# Redesigning a minibinder against a Zn-ribbon OB-fold protein

The target, a Zn-ribbon domain-containing OB-fold protein from Actinomycetes: MSAISDEEVLARFPRTAIDHDNKHYYKGLLERKLLVNRCRACGSWRQPPRPICSDCWSTDIEPVEVSGRAVIHLLIFLHQGPPAPGVDYSTPYPVAVVELEEQEGLRFSTTIVNADPQTLRIGLPVTLTWLERDGNPFPAFSPASPASPASPASV

The starting design, a 73-residue minibinder: GGDFFPDFFEDFFPHGLVDWLQQPDLSPEYVREFLRHFKFNLRRNEDLRELFLEILRQQGNPELIRIFDEIIN

Folding the sequences together gives this model.
């Protein structure tokens, strides 16, 4: 169990609807742990969190820290967005779905950092790292080895 | 739900998009608004469409898929 109280996680994420099912994910973020729910009855992993296992319908669900190893499963680049002062779209912004090593089909939506966007590609091994958003840690992924040129078309 | 959707897209893009997409319970209202705003991009970019559909499917809320089909297809 995390040392972070329910009251603390609510205070740190005031614009997030935190509930019984998702609170452990956010408590994990505050400790720089990516906690993903696993069914104790059948061992099936689920992200995003849900109160009932989709495979066996058990309610015996526990948060478990993943290894942080993944591969890029889907990848796109954002080259444009609303105009705003100080925003520079000349560097494409990656949006990715990664597949976590813990289970085939276990997916997590994220961005990729510490890499030239041109070297990112589907299938590239990546590892968990951390950004800061509004004073809170947030998960991102970075290449585990030198990256290959990016394959996906941009928006 | 676990929505994080700042007032309109100007405060949101691009860093806030990933924060929003990582949330476990995307609001159908905000998904609809996002899809309407990026309708042209989603219709023309198969990779973007595939990624967004994967994210929506993982939510486990069939309403999100219905909204996607209504707006994009």
């Amino acid at each position: 169990m995390s040392a972070i109280s329910d009251e603390e996680v609510l205070a740190r994420f005031p614009r997030t609807a935190i509930d019984h099912d998702n609170k452990h994910y956010y408590k994990g973020l505050l400790e720089r742990k990516l906690l993903v729910n696993r069914c104790r009855a059948c061992g099936s992993w689920r992200q995003p969190p849900r109160p009932i296992c989709s495979d066996c319908w058990s309610t015996d669900i526990e948060p478990v820290e993943v290894s942080g190893r993944a591969v890029i499963h889907l990848l796109i680049f954002l080259h444009q967005g609303p105009p705003a002062p100080g925003v520079d779209y000349s560097t494409p912004y990656p949006v990715a779905v990664v597949e976590l090593e813990e289970q085939e089909g276990l997916r997590f939506s994220t961005t990729i950092v510490n890499a030239d966007p041109q070297t990112l590609r589907i299938g590239l091994p990546v590892t968990l790292t951390w950004l800061e958003r509004d004073g809170n840690p947030f998960p991102a992924f970075s290449p585990a080895s030198p990256a290959s040129p990016a394959s996906p078309a941009s928006v | 739900g676990g929505d994080f959707f700042p007032d309109f897209f100007e405060d949101f893009f691009p860093h806030g998009l990933v924060d929003w997409l990582q949330q476990p319970d995307l609001s159908p209202e905000y998904v609809r608004e996002f899809l309407r705003h990026f309708k042209f991009n989603l219709r023309r970019n198969e990779d973007l469409r595939e990624l967004f559909l994967e994210i929506l499917r993982q939510q486990g809320n069939p309403e999100l898929i219905r909204i996607f089909d209504e707006i994009i297809n």

All structures and outcomes described here were computed, and none was confirmed by experiment.

The site lay across the target's strands and neighbouring loops. Helix 2 of the starting binder sat against target Tyr93, Val95 and the stretch from Phe108 to Thr111, while helix 4 covered a hydrophobic patch around target Leu74, Ile76 and Val97. Target Arg50, Arg107 and Arg133 bordered these surfaces. Each round made one or more swaps in the best design so far and was judged against it, and only improvements were carried forward.

1. Carrying N41T, the binder was predicted to bind worse than the starting design. Binder Asn41, in helix 3, had made no steady contact with the target, yet the threonine variant could not be placed on the target with confidence. The contacts did not explain the loss.

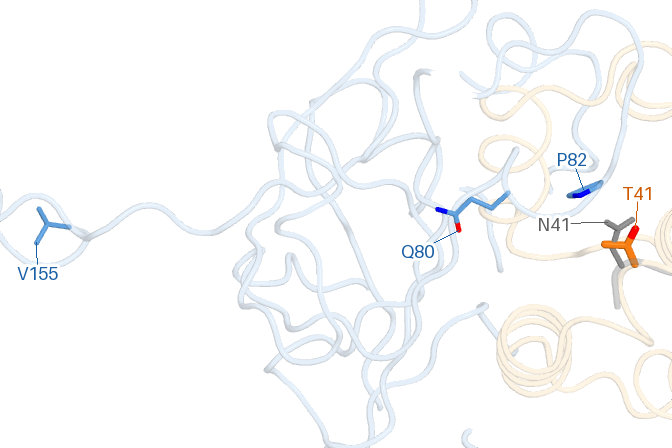
N41T near target Gln80, Pro82 and Val155, with the old side chain in gray, the new one in orange and target residues in blue. In every panel, a dashed line is a polar contact in that particular model; the discussion ignores those that don't recur across predictions.

2. When Q22V was put into the binder, predicted affinity fell. Binder Gln22, in helix 2, had lain against target Phe108 and hydrogen-bonded to Thr110 and the backbone of Ser109 and Pro139. The variant had no reliable binding position, plausibly because valine lacks the amide that made those bonds.

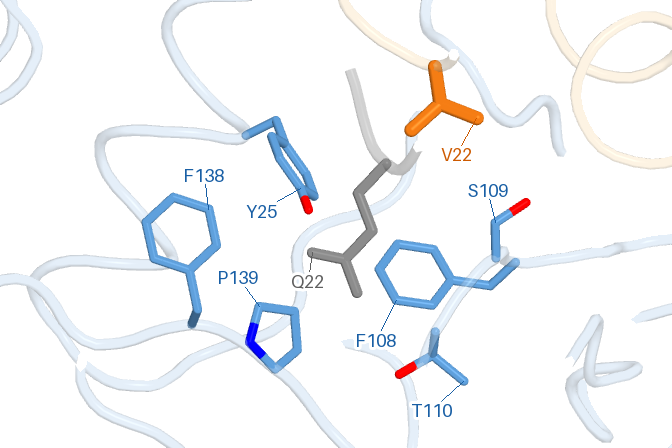
Q22V, laid onto the earlier design's pose, beside target Phe108, Ser109, Thr110 and Pro139.

3. Following F13D, the binder was predicted to bind more strongly, and the swap was kept. Binder Phe13, in the loop before helix 2, had rested on target Leu78 and Pro82, whereas Asp13 formed a salt bridge with target Arg133. Binder His15 and the backbone of Pro14 gained hydrogen bonds to target Tyr93, although binder Val18 lost touch with target Val95. The new polar contacts seemed to outweigh the lost hydrophobic ones.

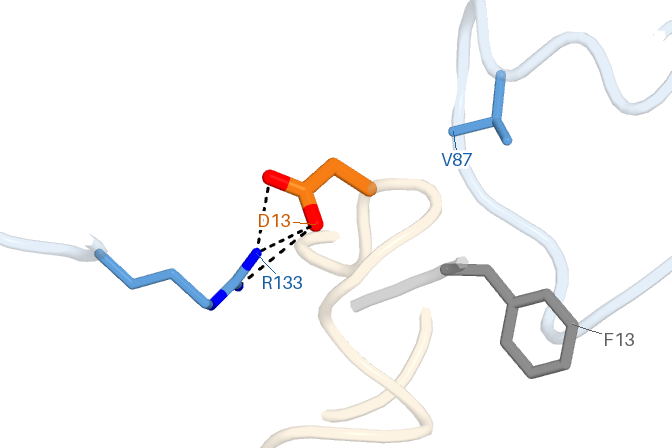
F13D, with the old binder laid onto the new pose, near target Val87 and Arg133.

4. Carrying E10Y+V18L+D25I, the binder was predicted to bind worse than the best design so far. Binder Glu10, in helix 1, had had no regular partner, and Val18, in helix 2, had touched target Tyr93, Thr110 and Thr111. Binder Asp25, in the following loop, had sat near the like charge of target Asp19. The new complex was too uncertain to show which swap was responsible.

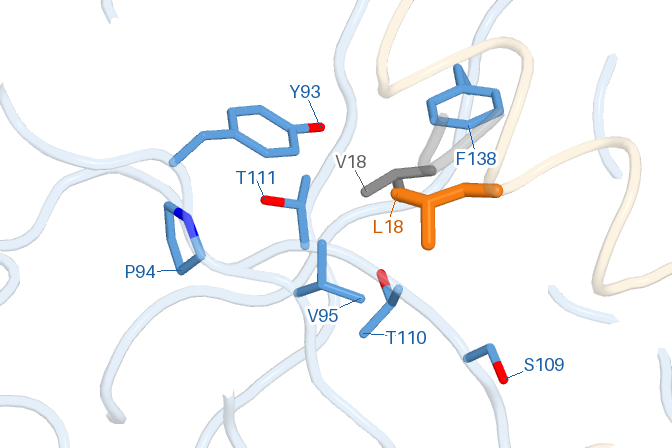
V18L among target Tyr93, Val95, Thr110 and Thr111.

5. When H15E was introduced, predicted affinity rose sharply, and the swap joined F13D. Binder His15, in helix 2, had hydrogen-bonded to target Tyr93. Glu15 instead lay against target Arg133 and Phe138 and formed a salt bridge with the arginine, while binder Val18 regained target Val95. Together with round 3, this suggested that the surroundings of target Arg133 suited acidic side chains.

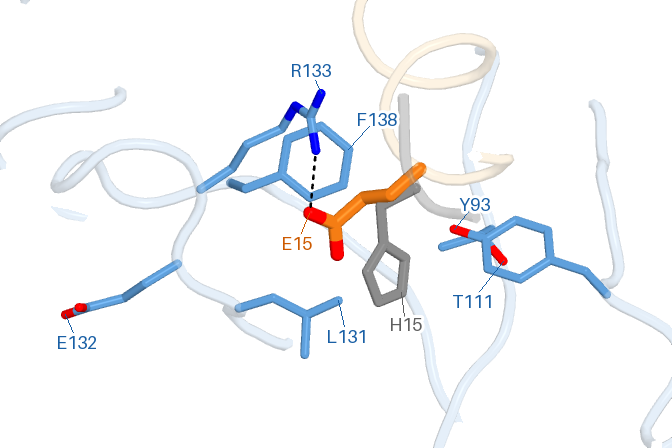
H15E beside target Tyr93, Arg133 and Phe138.

6. Following V18L alone, the binder was predicted to bind far more weakly. Leu18 kept the valine's contacts with target Tyr93, Thr110 and Phe138 but exchanged Val95 for Thr111. One helical turn away, binder Gln22 lost its hydrogen bond to the backbone of target Pro139. In this sequence, the larger side chain may have nudged helix 2 out of the position that suited Gln22.

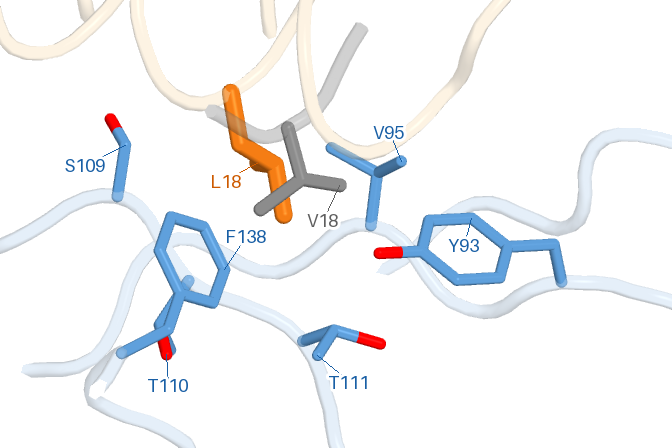
V18L with target Tyr93, Val95, Thr110, Thr111 and Phe138.

7. Carrying Q22N, the binder was predicted to bind far worse than the best design so far. Asparagine keeps the amide of glutamine but is one methylene shorter. It still bonded to the backbone of target Ser109, but no longer to that of Pro139. Binder Glu15 also lost its salt bridge, and binder Asp19 came away from target Arg133 and Phe138, so the helix may have shifted to accommodate the shorter reach.

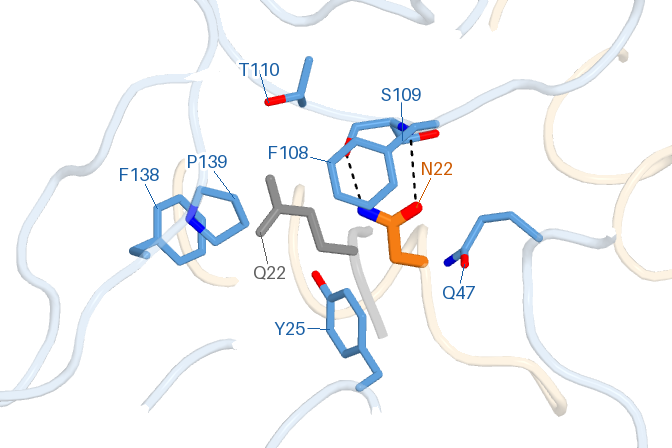
Q22N beside target Phe108, Ser109, Phe138 and Pro139.

8. When V18L+Q22N+D25R was put into the binder, predicted affinity rose, and all three swaps were kept. Binder Leu18 now spanned target Tyr93, Val95, Ser109, Thr110, Thr111 and Phe138, while binder Asn22 held the backbone of target Ser109. Binder Asp25 had paired with target Arg50 but sat near target Asp19. Arg25 reversed this arrangement, forming salt bridges with target Asp19 and Asp21 while lying near the like charge of Arg50. Binder Asp7 gained a salt bridge to target Arg15, and binder Asp19 left target Arg133 and Phe138 to hydrogen-bond with Tyr26. Two swaps that had been very costly alone were thus part of an improvement. The new charge may have offset them, or a larger residue 18 and a shorter residue 22 may have fitted together, but no variant separated these explanations.

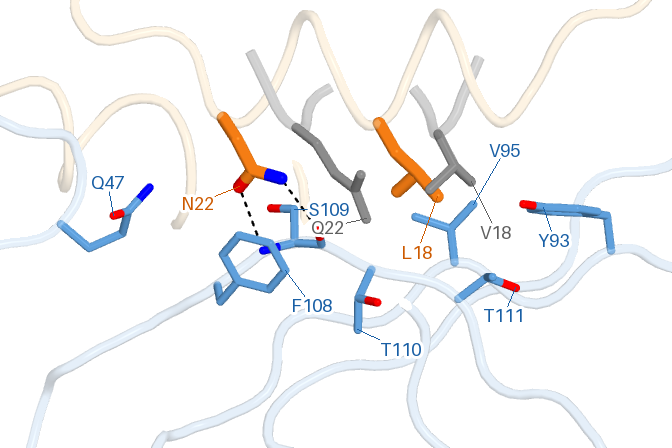
V18L+Q22N against target Tyr93, Val95, Phe108, Ser109 and Thr110.

9. Following D7E+L18R+D47Y, the binder was predicted to bind far more weakly. Binder Asp7, in helix 1, had paired with target Arg15, and binder Asp47, in helix 4, had only grazed target Leu75 and Ile76. No dependable complex emerged. A charge in the largely hydrophobic seat of binder Leu18 was a likely cause, though it was not tested alone.

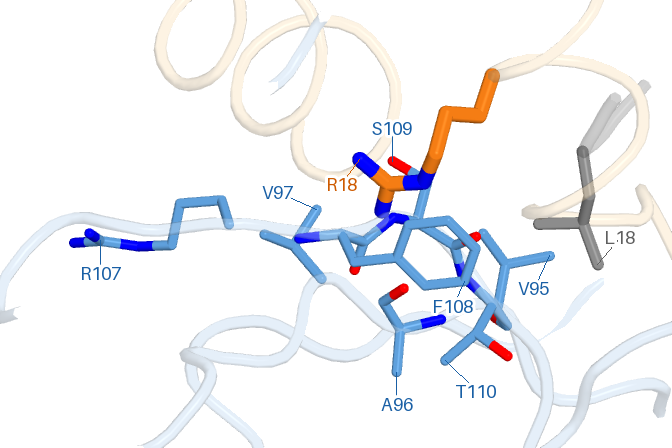
L18R, laid onto the earlier design's pose, near target Val95, Val97, Arg107 and Ser109.

10. Carrying L51E, the binder was predicted to bind far worse than the best design so far. Binder Leu51, in helix 4, had nestled among target Leu74, Leu75, Ile76, Val95, Ala96 and Val97. Glutamate kept only Leu74 and Val97 of these, adding a hydrogen bond to target His73 and a salt bridge to Arg107. Binder Glu54 and Ile55 lost packing too. Here, new polar bonds apparently could not repay the loss of a well-covered hydrophobic patch.

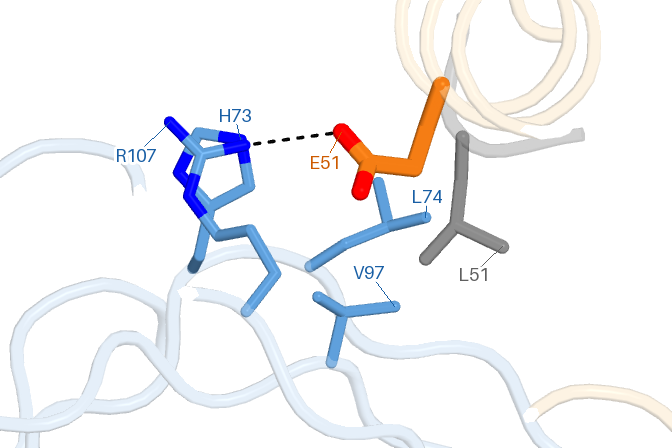
L51E, with the old binder laid onto the new pose, beside target His73, Leu74, Val97 and Arg107.

11. When L18M+L48F+Q59K was introduced, predicted affinity fell. In binder helix 4, Phe48 touched target Ile76 as leucine had, and Lys59 preserved the backbone hydrogen bond to target Arg50. Binder Met18, however, lacked the leucine's contacts with target Tyr93, Ser109 and Thr111. That thinner packing may have mattered, but the three effects could not be separated.

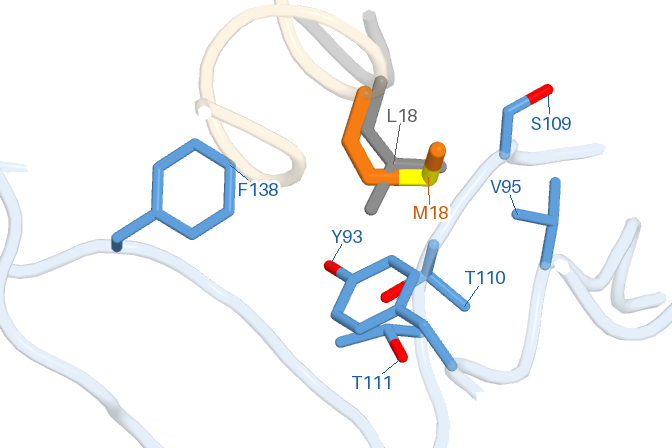
L18M among target Tyr93, Val95, Thr110 and Phe138.

12. Following L21F+P24S+I55Y, the binder was predicted to bind far more weakly. Binder Phe21, in helix 2, leaned on target Ser109, which leucine had only brushed. Binder Pro24, in the loop, had rested on target Asp21, Asn22 and Pro49, and binder Ile55, in helix 4, on target Val97, but neither replacement found a steady partner. Binder Leu18 also lost target Tyr93 and Val95, suggesting that the combination had changed how the binder sat.

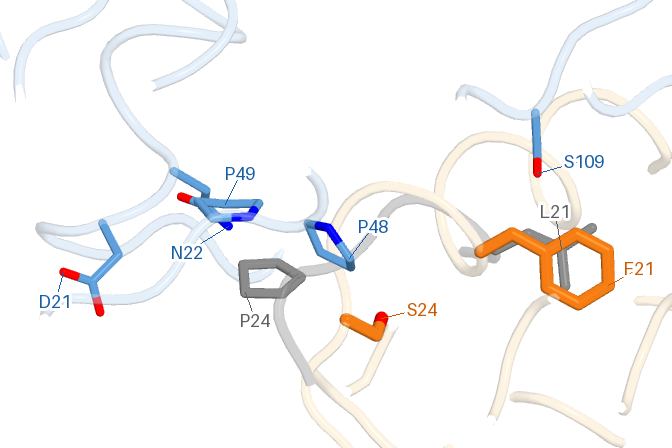
L21F+P24S near target Asp21, Asn22, Pro49 and Ser109.

13. Carrying N22L, the binder was predicted to bind far worse than the best design so far. Leucine is close to asparagine in size, but its side chain cannot hydrogen-bond to the backbone of target Ser109. As with valine in round 2, the binder's placement became uncertain, pointing to a need for a polar group here.

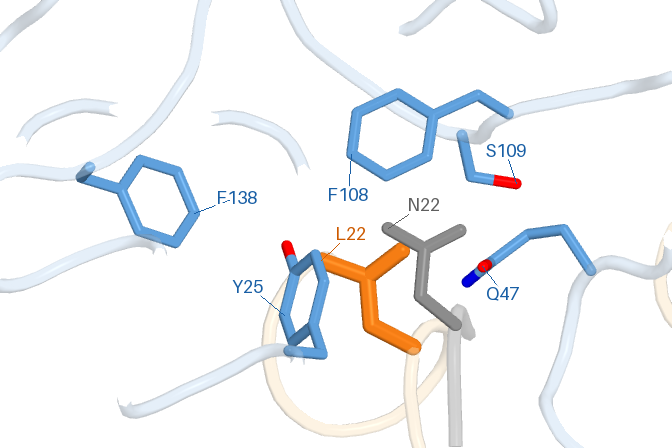
N22L, laid onto the earlier design's pose, beside target Tyr25, Gln47, Phe108 and Ser109.

14. When E15D+L51Y+Q59R was put into the binder, predicted affinity fell steeply. The shorter binder Asp15 hydrogen-bonded to target Tyr93 and still touched Arg133, but without the salt bridge. Binder Tyr51 bonded to the backbone of target Ala96 and lost Leu75. Binder Arg59 lay against target Pro48 and gave up the backbone bond to Arg50. Any of these changes could have contributed.

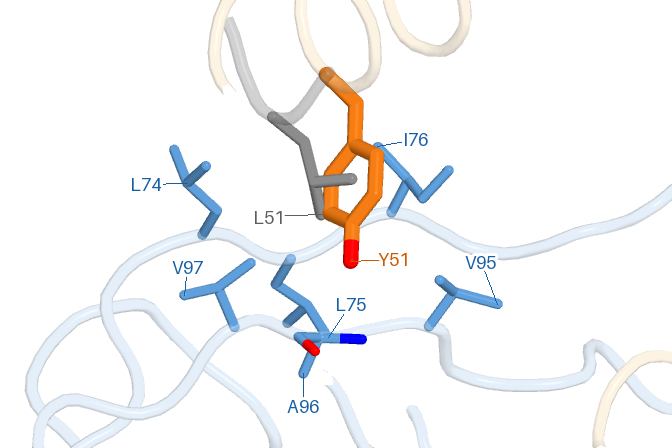
L51Y over target Leu74, Leu75, Ile76, Val95, Ala96 and Val97.

15. Following P24E, the binder was predicted to bind far more weakly. Glu24 formed a salt bridge with target Arg50 but abandoned the proline's contacts with target Asp21, Asn22 and Pro49. The bridges from binder Arg25 to target Asp21 and from binder Asp7 to target Arg15 also disappeared. Proline restricts the backbone and had probably held the loop in a useful shape.

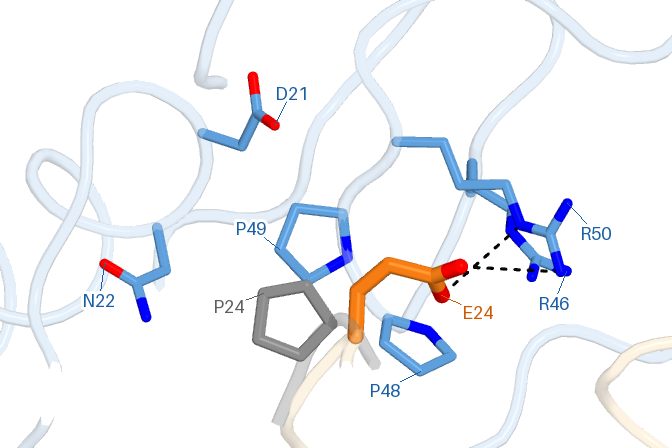
P24E near target Asp21, Asn22, Pro48, Pro49 and Arg50.

16. Carrying L18H+P24E+L51I, the binder was predicted to bind far worse than the best design so far. The swaps altered the packing leucines of helices 2 and 4 as well as the loop proline, and the resulting complex was too doubtful to interpret. P24E had already been costly alone, so the roles of the other two remained unknown.

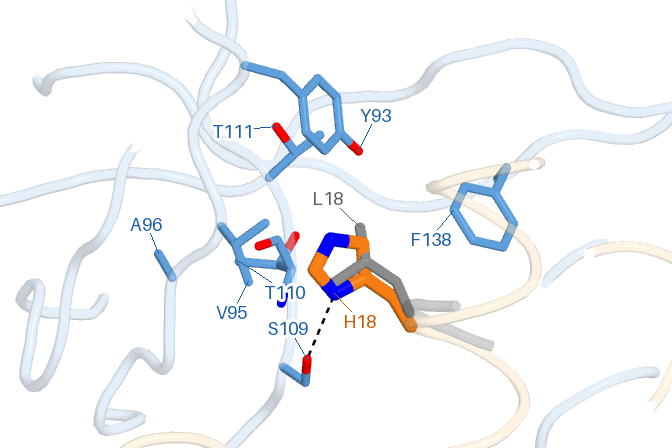
L18H among target Tyr93, Val95, Thr110 and Phe138.

17. When L51Y was introduced alone, predicted affinity fell steeply. Tyr51 stayed on target Ile76, Val95, Ala96 and Val97 but lost Leu74 and Leu75. Farther away, binder Asp7, Phe12 and Leu18 parted from target Arg15, Leu78 and Tyr93, respectively. The ring was probably too bulky to take the leucine's place without shifting the binder.

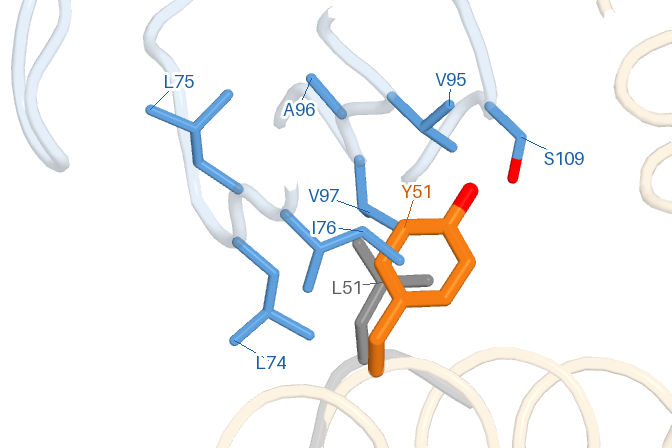
L51Y beside target Leu74, Leu75, Ile76, Val95 and Val97.

The best design overall came from round 8. It carried F13D+H15E+V18L+Q22N+D25R, had a confidently modelled interface and was predicted to bind far better than the start.

The final design: GGDFFPDFFEDFDPEGLLDWLNQPRLSPEYVREFLRHFKFNLRRNEDLRELFLEILRQQGNPELIRIFDEIIN

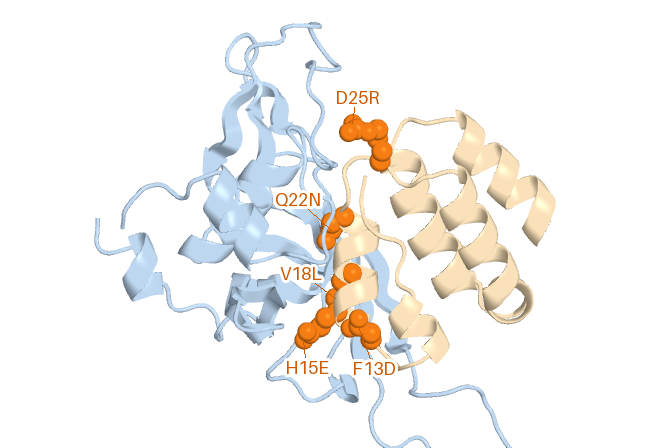
The whole final complex, with the target in pale blue, the binder in pale orange and the side chains that differ from the start as orange spheres.

Against this target, the predictions favored an aliphatic centre with matched charges around it. At the centre, binder Leu51 covered the patch around target Leu74, Ile76 and Val97, binder Leu18 sat among target Tyr93, Val95 and Thr110, and an amide at binder position 22 bonded to the backbone of target Ser109. At the rim, binder Asp13 and Glu15 paired with target Arg133, and binder Pro24 preceded an Arg25 that faced target Asp19 and Asp21. Binder Leu18 and Asn22 were favored only in combination with each other and Arg25, so the three are best treated as a set.

The predictions disfavored hydrophobic replacements for the amide at binder position 22, glutamate or tyrosine at 51, loss of the proline at 24 and, for no evident reason, threonine at 41. Arginine, histidine and methionine at 18 appeared only in combinations that fared worse. New salt bridges accompanied every predicted gain, but they did not compensate for giving up binder Leu51 or Pro24.